Designing a nanobody against a periplasmic heavy metal sensor

The target is a periplasmic heavy metal sensor from Alphaproteobacteria: MTEDQRTRVQELHAAMQAEAIPLGERLITQETDLDRQFATKAVTPVSLQAATAEIGATQAALRLAHLRYHLSTLDVLTPEQGRRYGELRGYQASGGHGHGHKGHH

The starting nanobody, numbered sequentially along the chain like the target: EVQLVESGGGLVQTGDSLRLSCAASGSIFDDFLYAWFRQAPGKQRELVARVFGVTPPKYADFAKVRFTISRDTAKQTVYLQMSSLRPEDTAVYYCAVLGDYDLYWGQGTQVTVSS

Predicted complex (target, then binder):
């Protein structure tokens, strides 16, 4: 990468971090709270549905923050650099059929 | 997929120092959030320290003076240096990594501080 490209990507990364950090802390809190509900036998069908919905929403927001950063990074890079970047991050830009297993559990 | 293995726990005395290690493997990137949590018997799991990319680490109030989080990116390892240990620091310490949207936990390492 050129120095100009490196600076632009670093700015995009910092913006993503500012968005992602509070979401990550929120997700950690939500997960540990659900674990506590099970450990204390306080969980009910209603509380479980609410907790999993909140966790799911937080995960979706995190994924959006990261994917937005990757999309913006691709706009800064040349096509060749963008193809290489996708390979390093584990995206299927070059193959389209890969594992589809990145982060799926 | 990310796997985390903590080590370095044990039985120590008040005032001792201890360094915990968390070896990370799998699809790990430098821009992931890395954290240490702890859970004492009967208490909720609580944040000890976290670091995200090149930003300054964040510490819980009880850890600000006595604990230091650091990374060795070449070894994909996260450390927690603990000093001036107290009996109230007795807990299972967990490493956590937040990837793009997945949260990964290690199995934990026990730290016991005797008076």
């Amino acid at each position: 990468m050129t120095e100009d490209q490196r600076t632009r990507v670093q700015e995009l990364h910092a913006a993503m971090q500012a968005e992602a950090i509070p979401l990550g802390e929120r997700l950690i809190t939500q997960e540990t709270d659900l674990d506590r509900q099970f450990a204390t036998k306080a969980v009910t069908p209603v509380s479980l549905q609410a907790a999993t919905a909140e966790i799911g929403a937080t995960q979706a927001a995190l994924r959006l923050a990261h994917l937005r950063y990757h999309l913006s990074t691709l706009d800064v890079l040349t096509p060749e650099q963008g193809r290489r970047y996708g390979e390093l991050r584990g995206y299927q830009a070059s193959g389209g059929h890969g594992h589809g297993h990145k982060g799926h559990h | 997929e990310v796997q985390l293995v903590e080590s370095g726990g044990g039985l120590v005395q008040t005032g001792d120092s201890l360094r915990l290690s968390c070896a990370a493997s799998g699809s790990i990137f430098d821009d992931f959030l890395y954290a240490w949590f702890r859970q004492a018997p009967g208490k909720q799991r609580e944040l000890v320290a976290r670091v995200f990319g090149v930003t300054p680490p964040k510490y819980a109030d009880f850890a600000k003076v006595r604990f230091t989080i650091s990374r060795d990116t070449a070894k994909q390892t996260v450390y927690l240096q603990m000093s001036s240990l107290r009996p109230e620091d007795t807990a299972v310490y967990y490493c956590a990594v937040l990837g793009d949207y997945d949260l990964y936990w290690g199995q934990g390492t026990q730290v016991t501080v005797s008076s």

Every structure and binding outcome described here comes from computational prediction, not from measurement.

What happens when Asp100Gly removes an acidic side chain from the nanobody's CDR3 loop? Predicted binding stays about the same. Neither the starting design nor this mutant settles into a reliable position on the target, so there are no contacts to compare. The starting design remains the reference, the design each mutant is built from and judged against.

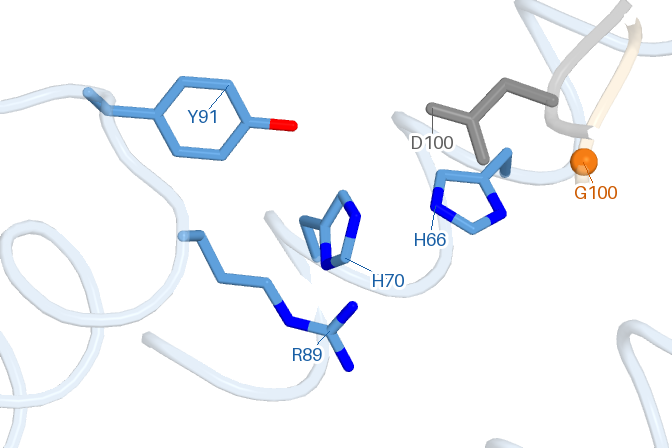
Asp100Gly near target His66, His70, Arg89 and Tyr91, with the old side chain in gray, the new one in orange and target residues in blue. The close-ups each come from a single predicted structure, whose polar contacts are dashed; only those that persist from model to model count as bonds in the text.

How does Phe52Trp, a larger aromatic ring in CDR2, fare? It also leaves predicted binding essentially unchanged. Tryptophan offers more surface to bury than phenylalanine, but the model still cannot place the nanobody with confidence.

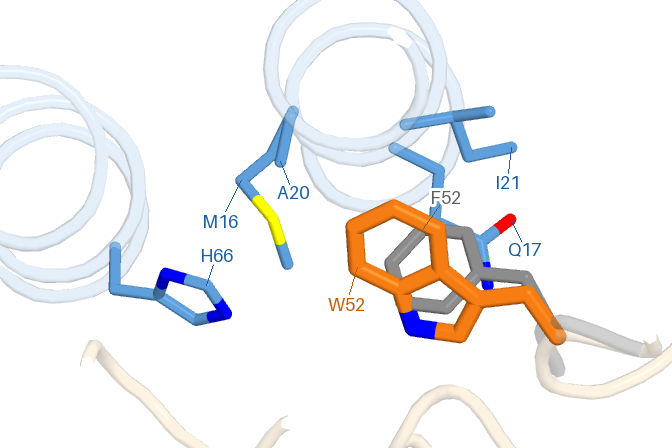
Phe52Trp with target Met16, Gln17, Ala20, Ile21 and His66.

What if Phe52Trp comes together with Leu33Ser in CDR1 and Tyr101Gln in CDR3? The trio makes no appreciable difference to predicted binding. Two of these swaps trade large, largely hydrophobic side chains for polar ones, but with the docking still uncertain, little can be learned about any of the positions.

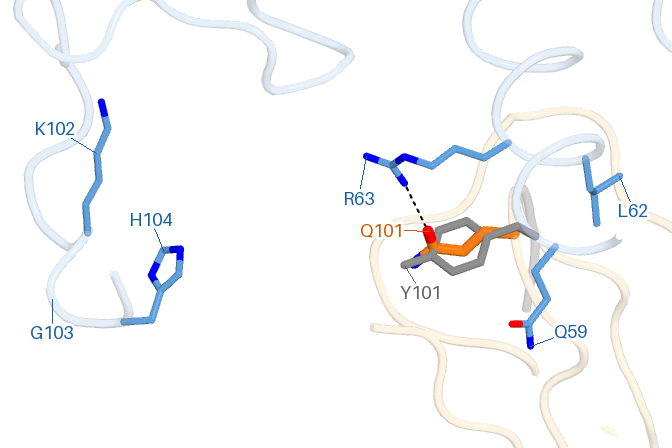
Tyr101Gln with target Gln59, Leu62 and Arg63.

And what about Phe52Ala, which cuts the CDR2 ring back to a methyl group? This swap is predicted to strengthen binding. The nanobody now takes up a well-defined position, with Ala52 resting against the target's Ile21. A likely reading is that phenylalanine and tryptophan are too bulky to let the loop approach this helix, while alanine fits and still offers a nonpolar contact. The mutant becomes the reference.

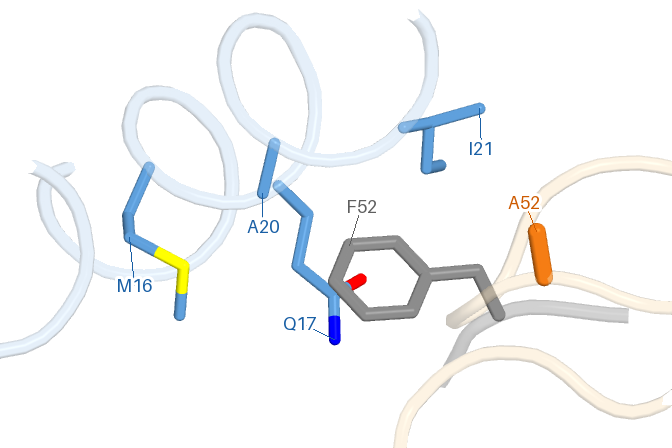
Phe52Ala with target Met16, Gln17, Ala20 and Ile21.

What does Phe32Leu do in CDR1? Overall, predicted binding holds steady, although the nanobody shifts. Phe32 lies against target Ala20, Ile21 and His66, whereas leucine keeps His66 and exchanges the others for Gln17. Elsewhere, the nanobody's Asp30 and Asp102 gain hydrogen bonds to target His13 and Gln59, respectively, and its Leu33 reaches target Ile28. The gains and losses may simply cancel, and Phe32 stays.

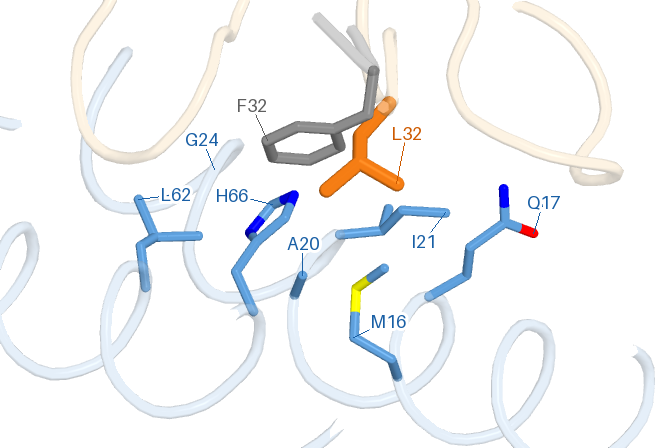
Phe32Leu with target Gln17, Ala20, Ile21 and His66.

Where does Ala52Gly, which removes the CDR2 methyl group, lead? It is predicted to weaken binding. Alanine touches target Ile21, but with glycine the nanobody no longer docks convincingly. Glycine has no side chain to set against the isoleucine and also makes a loop more flexible, and either could explain the loss. Smaller appears to help here only as far as alanine.

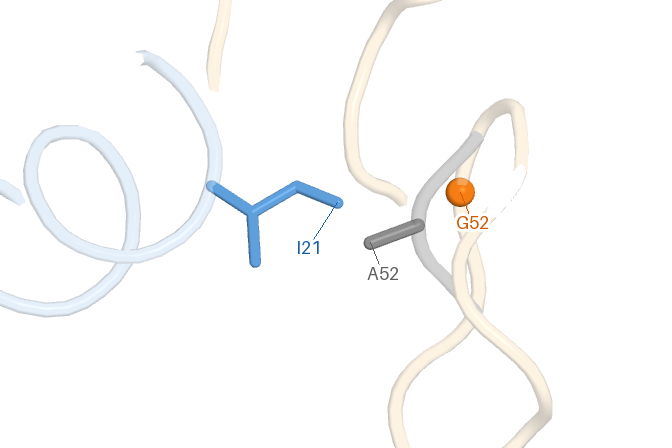
Ala52Gly, overlaid on the reference's pose, with target Ile21.

How about Asp100Asn, which replaces the CDR3 acid with a neutral amide? The prediction shows no real change in binding. Asp100 leans on target His66, and asparagine, nearly identical in shape, keeps that contact and adds a hydrogen bond to the same residue. A new hydrogen bond need not be a net gain, since both partners may give up bonds to water to form it.

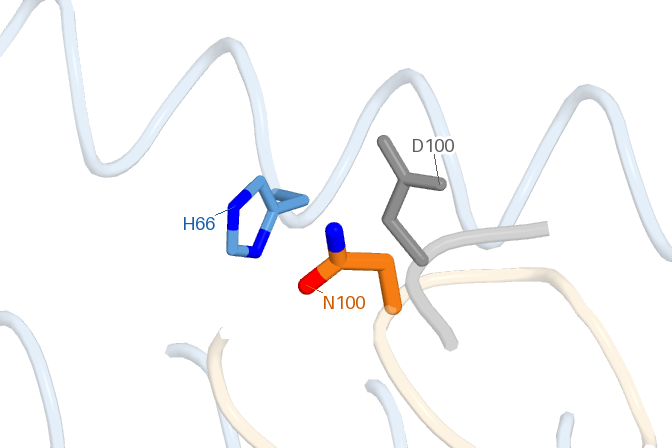
Asp100Asn with target His66.

What comes of Leu33Thr in CDR1? Binding is predicted to weaken. Leu33 sits against target Gly24, and with threonine the nanobody's placement becomes uncertain. A glycine leaves an open patch on the side of a helix, which a partner's hydrophobic side chain can cover. Threonine, shorter and more polar than leucine, probably does that job less well.

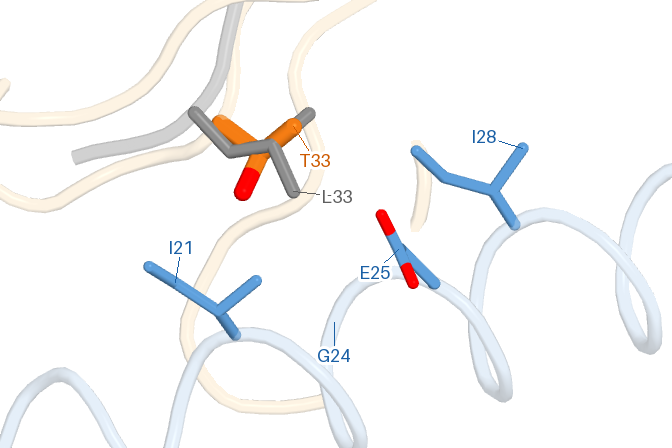
Leu33Thr, overlaid on the reference's pose, with target Ile21, Gly24, Glu25 and Ile28.

Does the longer amide of Asp100Gln make a difference? Predicted binding remains level with the reference. Glutamine keeps the aspartate's contact with target His66, and adds a backbone hydrogen bond with that residue and a hydrogen bond to target Tyr91. As with asparagine, extra polar contacts from this position bring no evident benefit, so the swap is not kept.

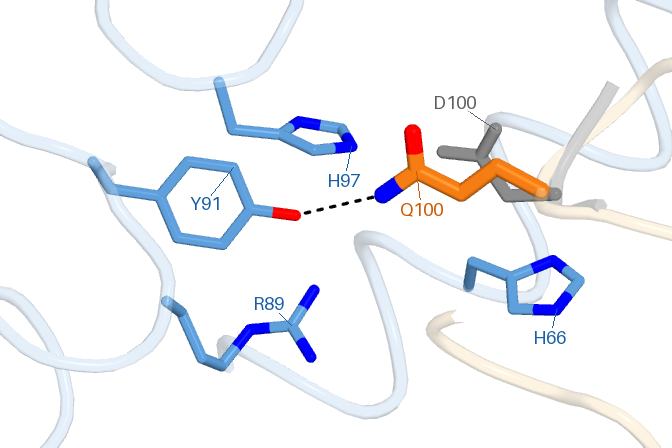
Asp100Gln with target His66, Arg89, Tyr91 and His97.

What is the effect of Thr55Gly in CDR2? It is predicted to leave binding much as it is. Thr55 only grazes target Ile21, and glycine makes no lasting contact at all. The threonine seems to sit at the edge of the interface, where there is little to lose.

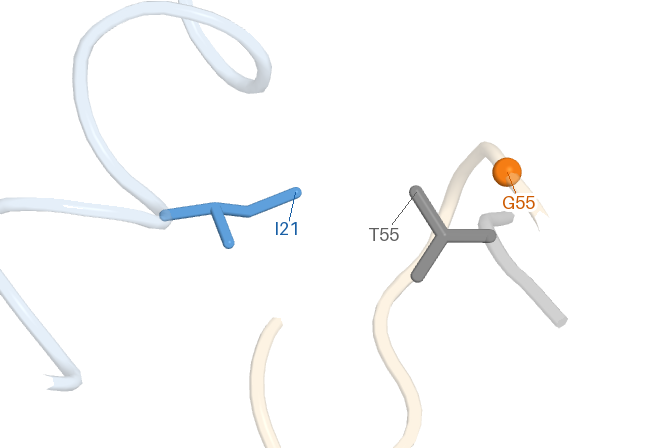
Thr55Gly with target Ile21.

What happens when Asp100Gly, Tyr101Asn and Asp102Arg rewrite a stretch of CDR3? Together they are predicted to strengthen binding. Tyr101 lies against target Gln59 and Arg63; asparagine keeps both, adds Leu62 and hydrogen bonds to the backbone of Gln59. Gly100 only brushes target Leu62 and His66, where aspartate rested on His66, and position 102 has no stable contact before or after. The nanobody's Phe32 also gains target Gly24, and its Leu98 gains target Ile28.

The slimmer loop may let the nanobody sit closer, and the shift toward positive charge could matter too. No swap can take the credit alone, since Asp100Gly was tested separately only on the undocked starting design and the others never were. All three enter the reference.

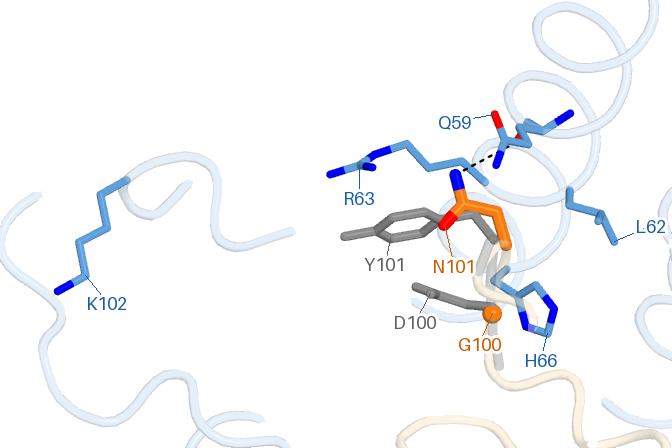
Tyr101Asn and Asp100Gly with target Gln59, Leu62, Arg63 and His66.

How does the nanobody respond to Asp30Leu in CDR1, Arg50Leu in CDR2 and Leu103Met in CDR3? This mutant is predicted to weaken binding sharply, and it loses its defined position. In the reference, Asp30 touches target His66 and forms a salt bridge with Arg89, Arg50 forms another with target Glu25, and Leu103 lies against target Ile28 and Glu31. Leucine cannot sustain either salt bridge, which is a plausible cause, but the three swaps cannot be separated.

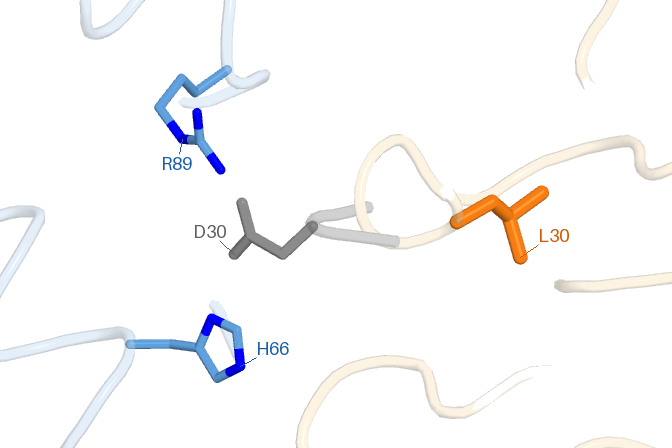
Asp30Leu, overlaid on the reference's pose, with target His66 and Arg89.

What does Phe29Leu bring to CDR1? The model predicts that it strengthens binding. Phe29 rests against target Arg89, while leucine has no consistent contact with the target, so the contacts do not explain the gain. The ring may be awkward for the loop to accommodate, though that is a guess. Leu29 is carried forward.

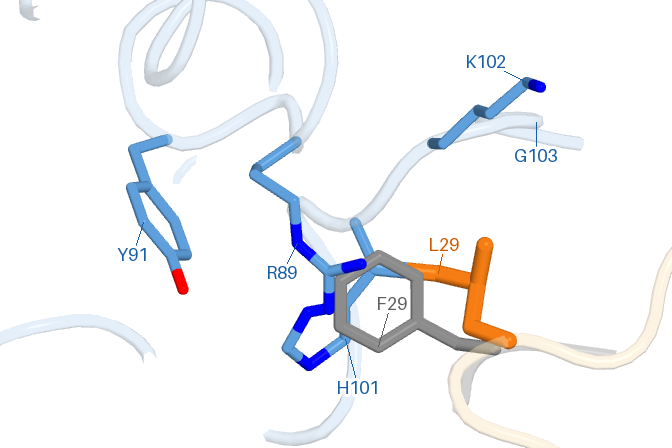
Phe29Leu with target Arg89 and Tyr91.

What follows from Leu98Val, a shorter hydrophobic side chain in CDR3? Binding is predicted to strengthen. Valine touches target Gly24 and Ile28 just as leucine does, and the differences appear around it. The nanobody's Leu33 gains contacts with target Gly24 and Glu25, and its Leu103 with target Leu27. The compact side chain probably lets these neighbors settle onto the helix. Val98 joins the reference.

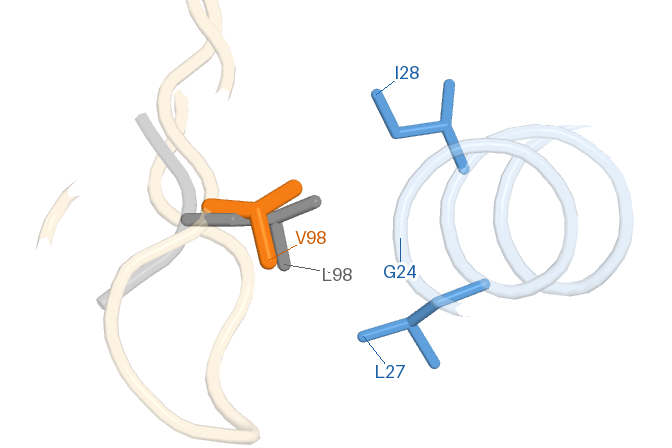
Leu98Val with target Gly24, Leu27 and Ile28.

What about Leu29Glu in CDR1, Thr55Leu in CDR2 and Gly99Val in CDR3? The combination is predicted to weaken binding. In the current reference Leu29 just skims target Arg89, and glutamate makes no stable contact. Position 99 stays clear of the target either way, while Leu55 presses against target Ile21, which threonine only grazed. That added bulk might crowd the helix, or valine might strain CDR3, but this mutant alone cannot say.

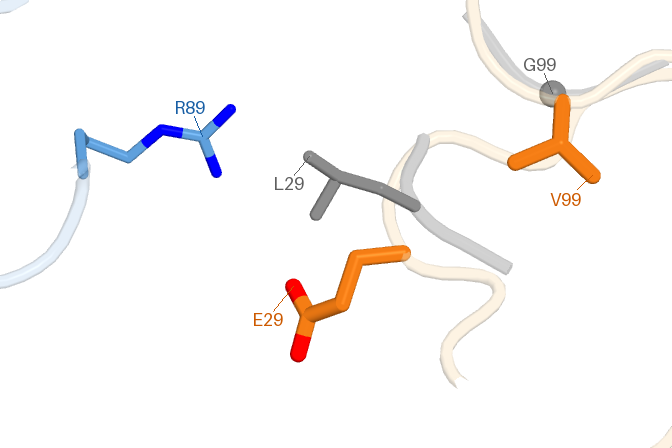
Leu29Glu and Gly99Val with target Arg89.

And if Leu29Glu and Gly99Val are joined instead by Ile28Thr in the nanobody's CDR1? Predicted binding is about equal to the reference's. The faint contact with target Arg89 goes, and none of the new side chains engages the target steadily. Since the two shared swaps are tolerated here, Thr55Leu becomes the likeliest cause of the previous loss, although Ile28Thr could be compensating for them.

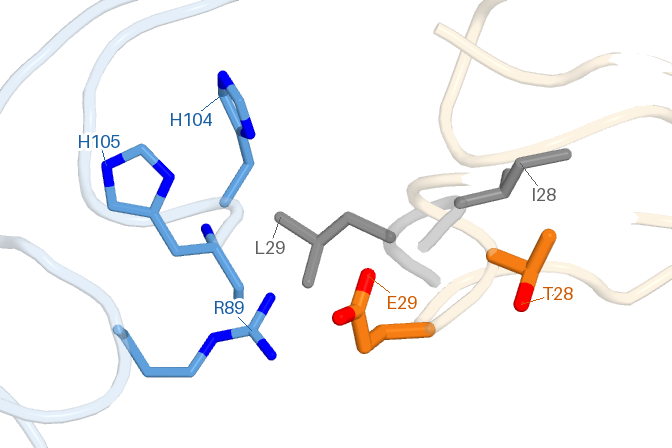
Leu29Glu and Ile28Thr with target Arg89, His104 and His105.

What does Leu29Glu do by itself? It is predicted to be neutral for binding. Glutamate could in principle pair with target Arg89, which leucine skims, but no persistent contact forms. With leucine and glutamate faring alike, the earlier gain at this position seems to come from removing phenylalanine more than from what replaces it.

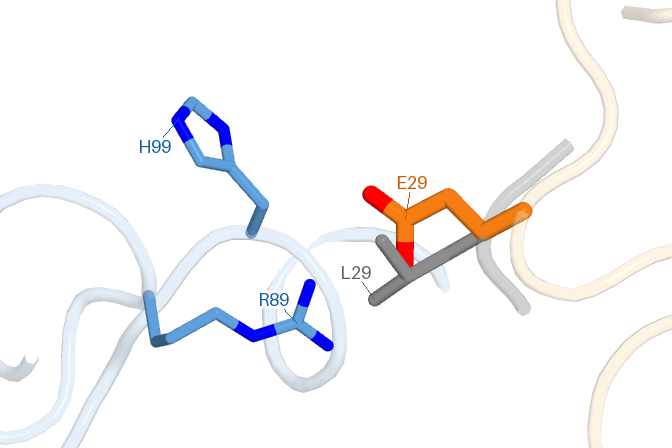
Leu29Glu with target Arg89 and His99.

How does Val54Asn play out in CDR2? Predicted binding hardly moves. Valine has only a glancing contact with target Gln17, and asparagine has no regular partner. This position appears peripheral enough to accept either a nonpolar or a polar side chain.

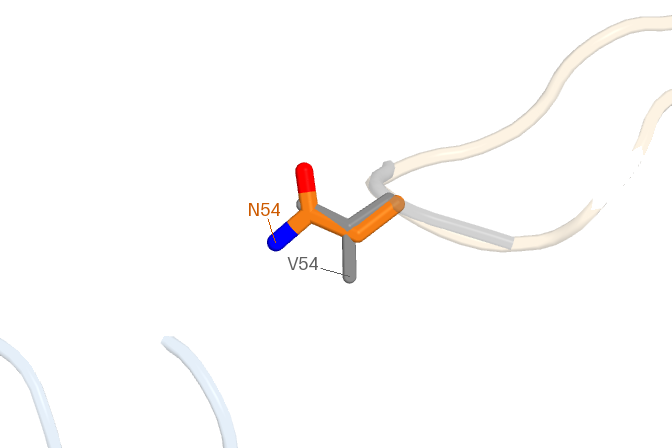
Val54Asn, with no target residue close enough to be drawn.

What happens with Ala52Leu, a larger aliphatic side chain in CDR2? It is predicted to weaken binding by a wide margin. Leucine still touches target Ile21, as alanine does, but the nanobody shifts. Its Asp30 loses both the contact with target His66 and the salt bridge with Arg89, and its Phe32 comes away from target Ala20. Leucine seems to act as a wedge, consistent with the poor docking seen with phenylalanine and tryptophan here.

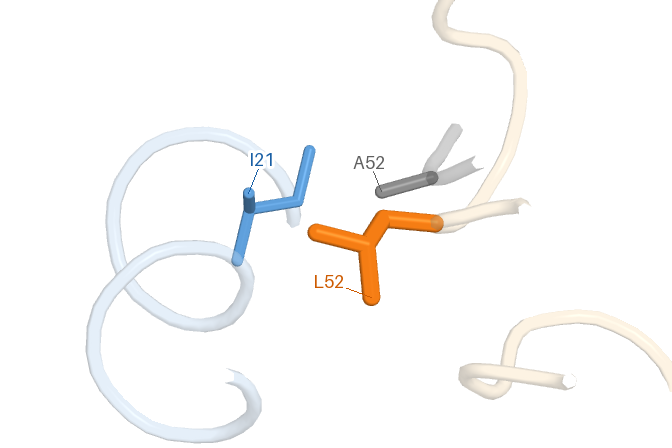
Ala52Leu with target Ile21.

The best design overall is the reference reached with Leu98Val, which carries Phe29Leu, Phe52Ala, Leu98Val, Asp100Gly, Tyr101Asn and Asp102Arg. It is predicted to bind far more strongly than the starting nanobody, with a confidently modelled interface.

Its sequence is: EVQLVESGGGLVQTGDSLRLSCAASGSILDDFLYAWFRQAPGKQRELVARVAGVTPPKYADFAKVRFTISRDTAKQTVYLQMSSLRPEDTAVYYCAVVGGNRLYWGQGTQVTVSS

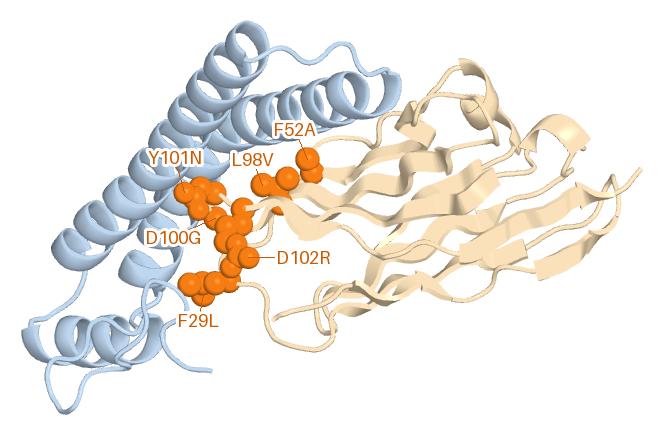
The final complex, with the target in pale blue, the nanobody in pale orange and the side chains that differ from the start as orange spheres.

The predictions favor a binder that fits closely along the target's helical face from Ala20 to Ile28. On the nanobody, that means alanine at 52 against target Ile21, a compact valine at 98 against target Gly24 and Ile28, and leucine at 33 over target Gly24 and Glu25. The nanobody's Phe32 spans target Ala20, Ile21, Gly24, Leu62 and His66, though leucine does about as well in an earlier design. Its Leu103 covers target Leu27, Ile28 and Glu31, while the untested framework residues Phe37 and Gln44 meet target Ile28 and Arg36, respectively.

Around this core, the favored design has an acid at 30 for target Arg89, a base at 50 for target Glu25, and asparagine at 101 hydrogen bonding to the backbone of target Gln59, in a loop with Gly100 and Arg102. The evidence for these comes from grouped swaps, so their individual worth is less certain.

The predictions argue against glycine or bulky side chains at nanobody position 52, threonine at 33, phenylalanine at 29 and, more tentatively, leucine at 55 or loss of the salt bridges. Extra hydrogen bonds from position 100 bring no computed gain. On this target, side chains sized to let the surfaces meet appear to matter more than added contacts.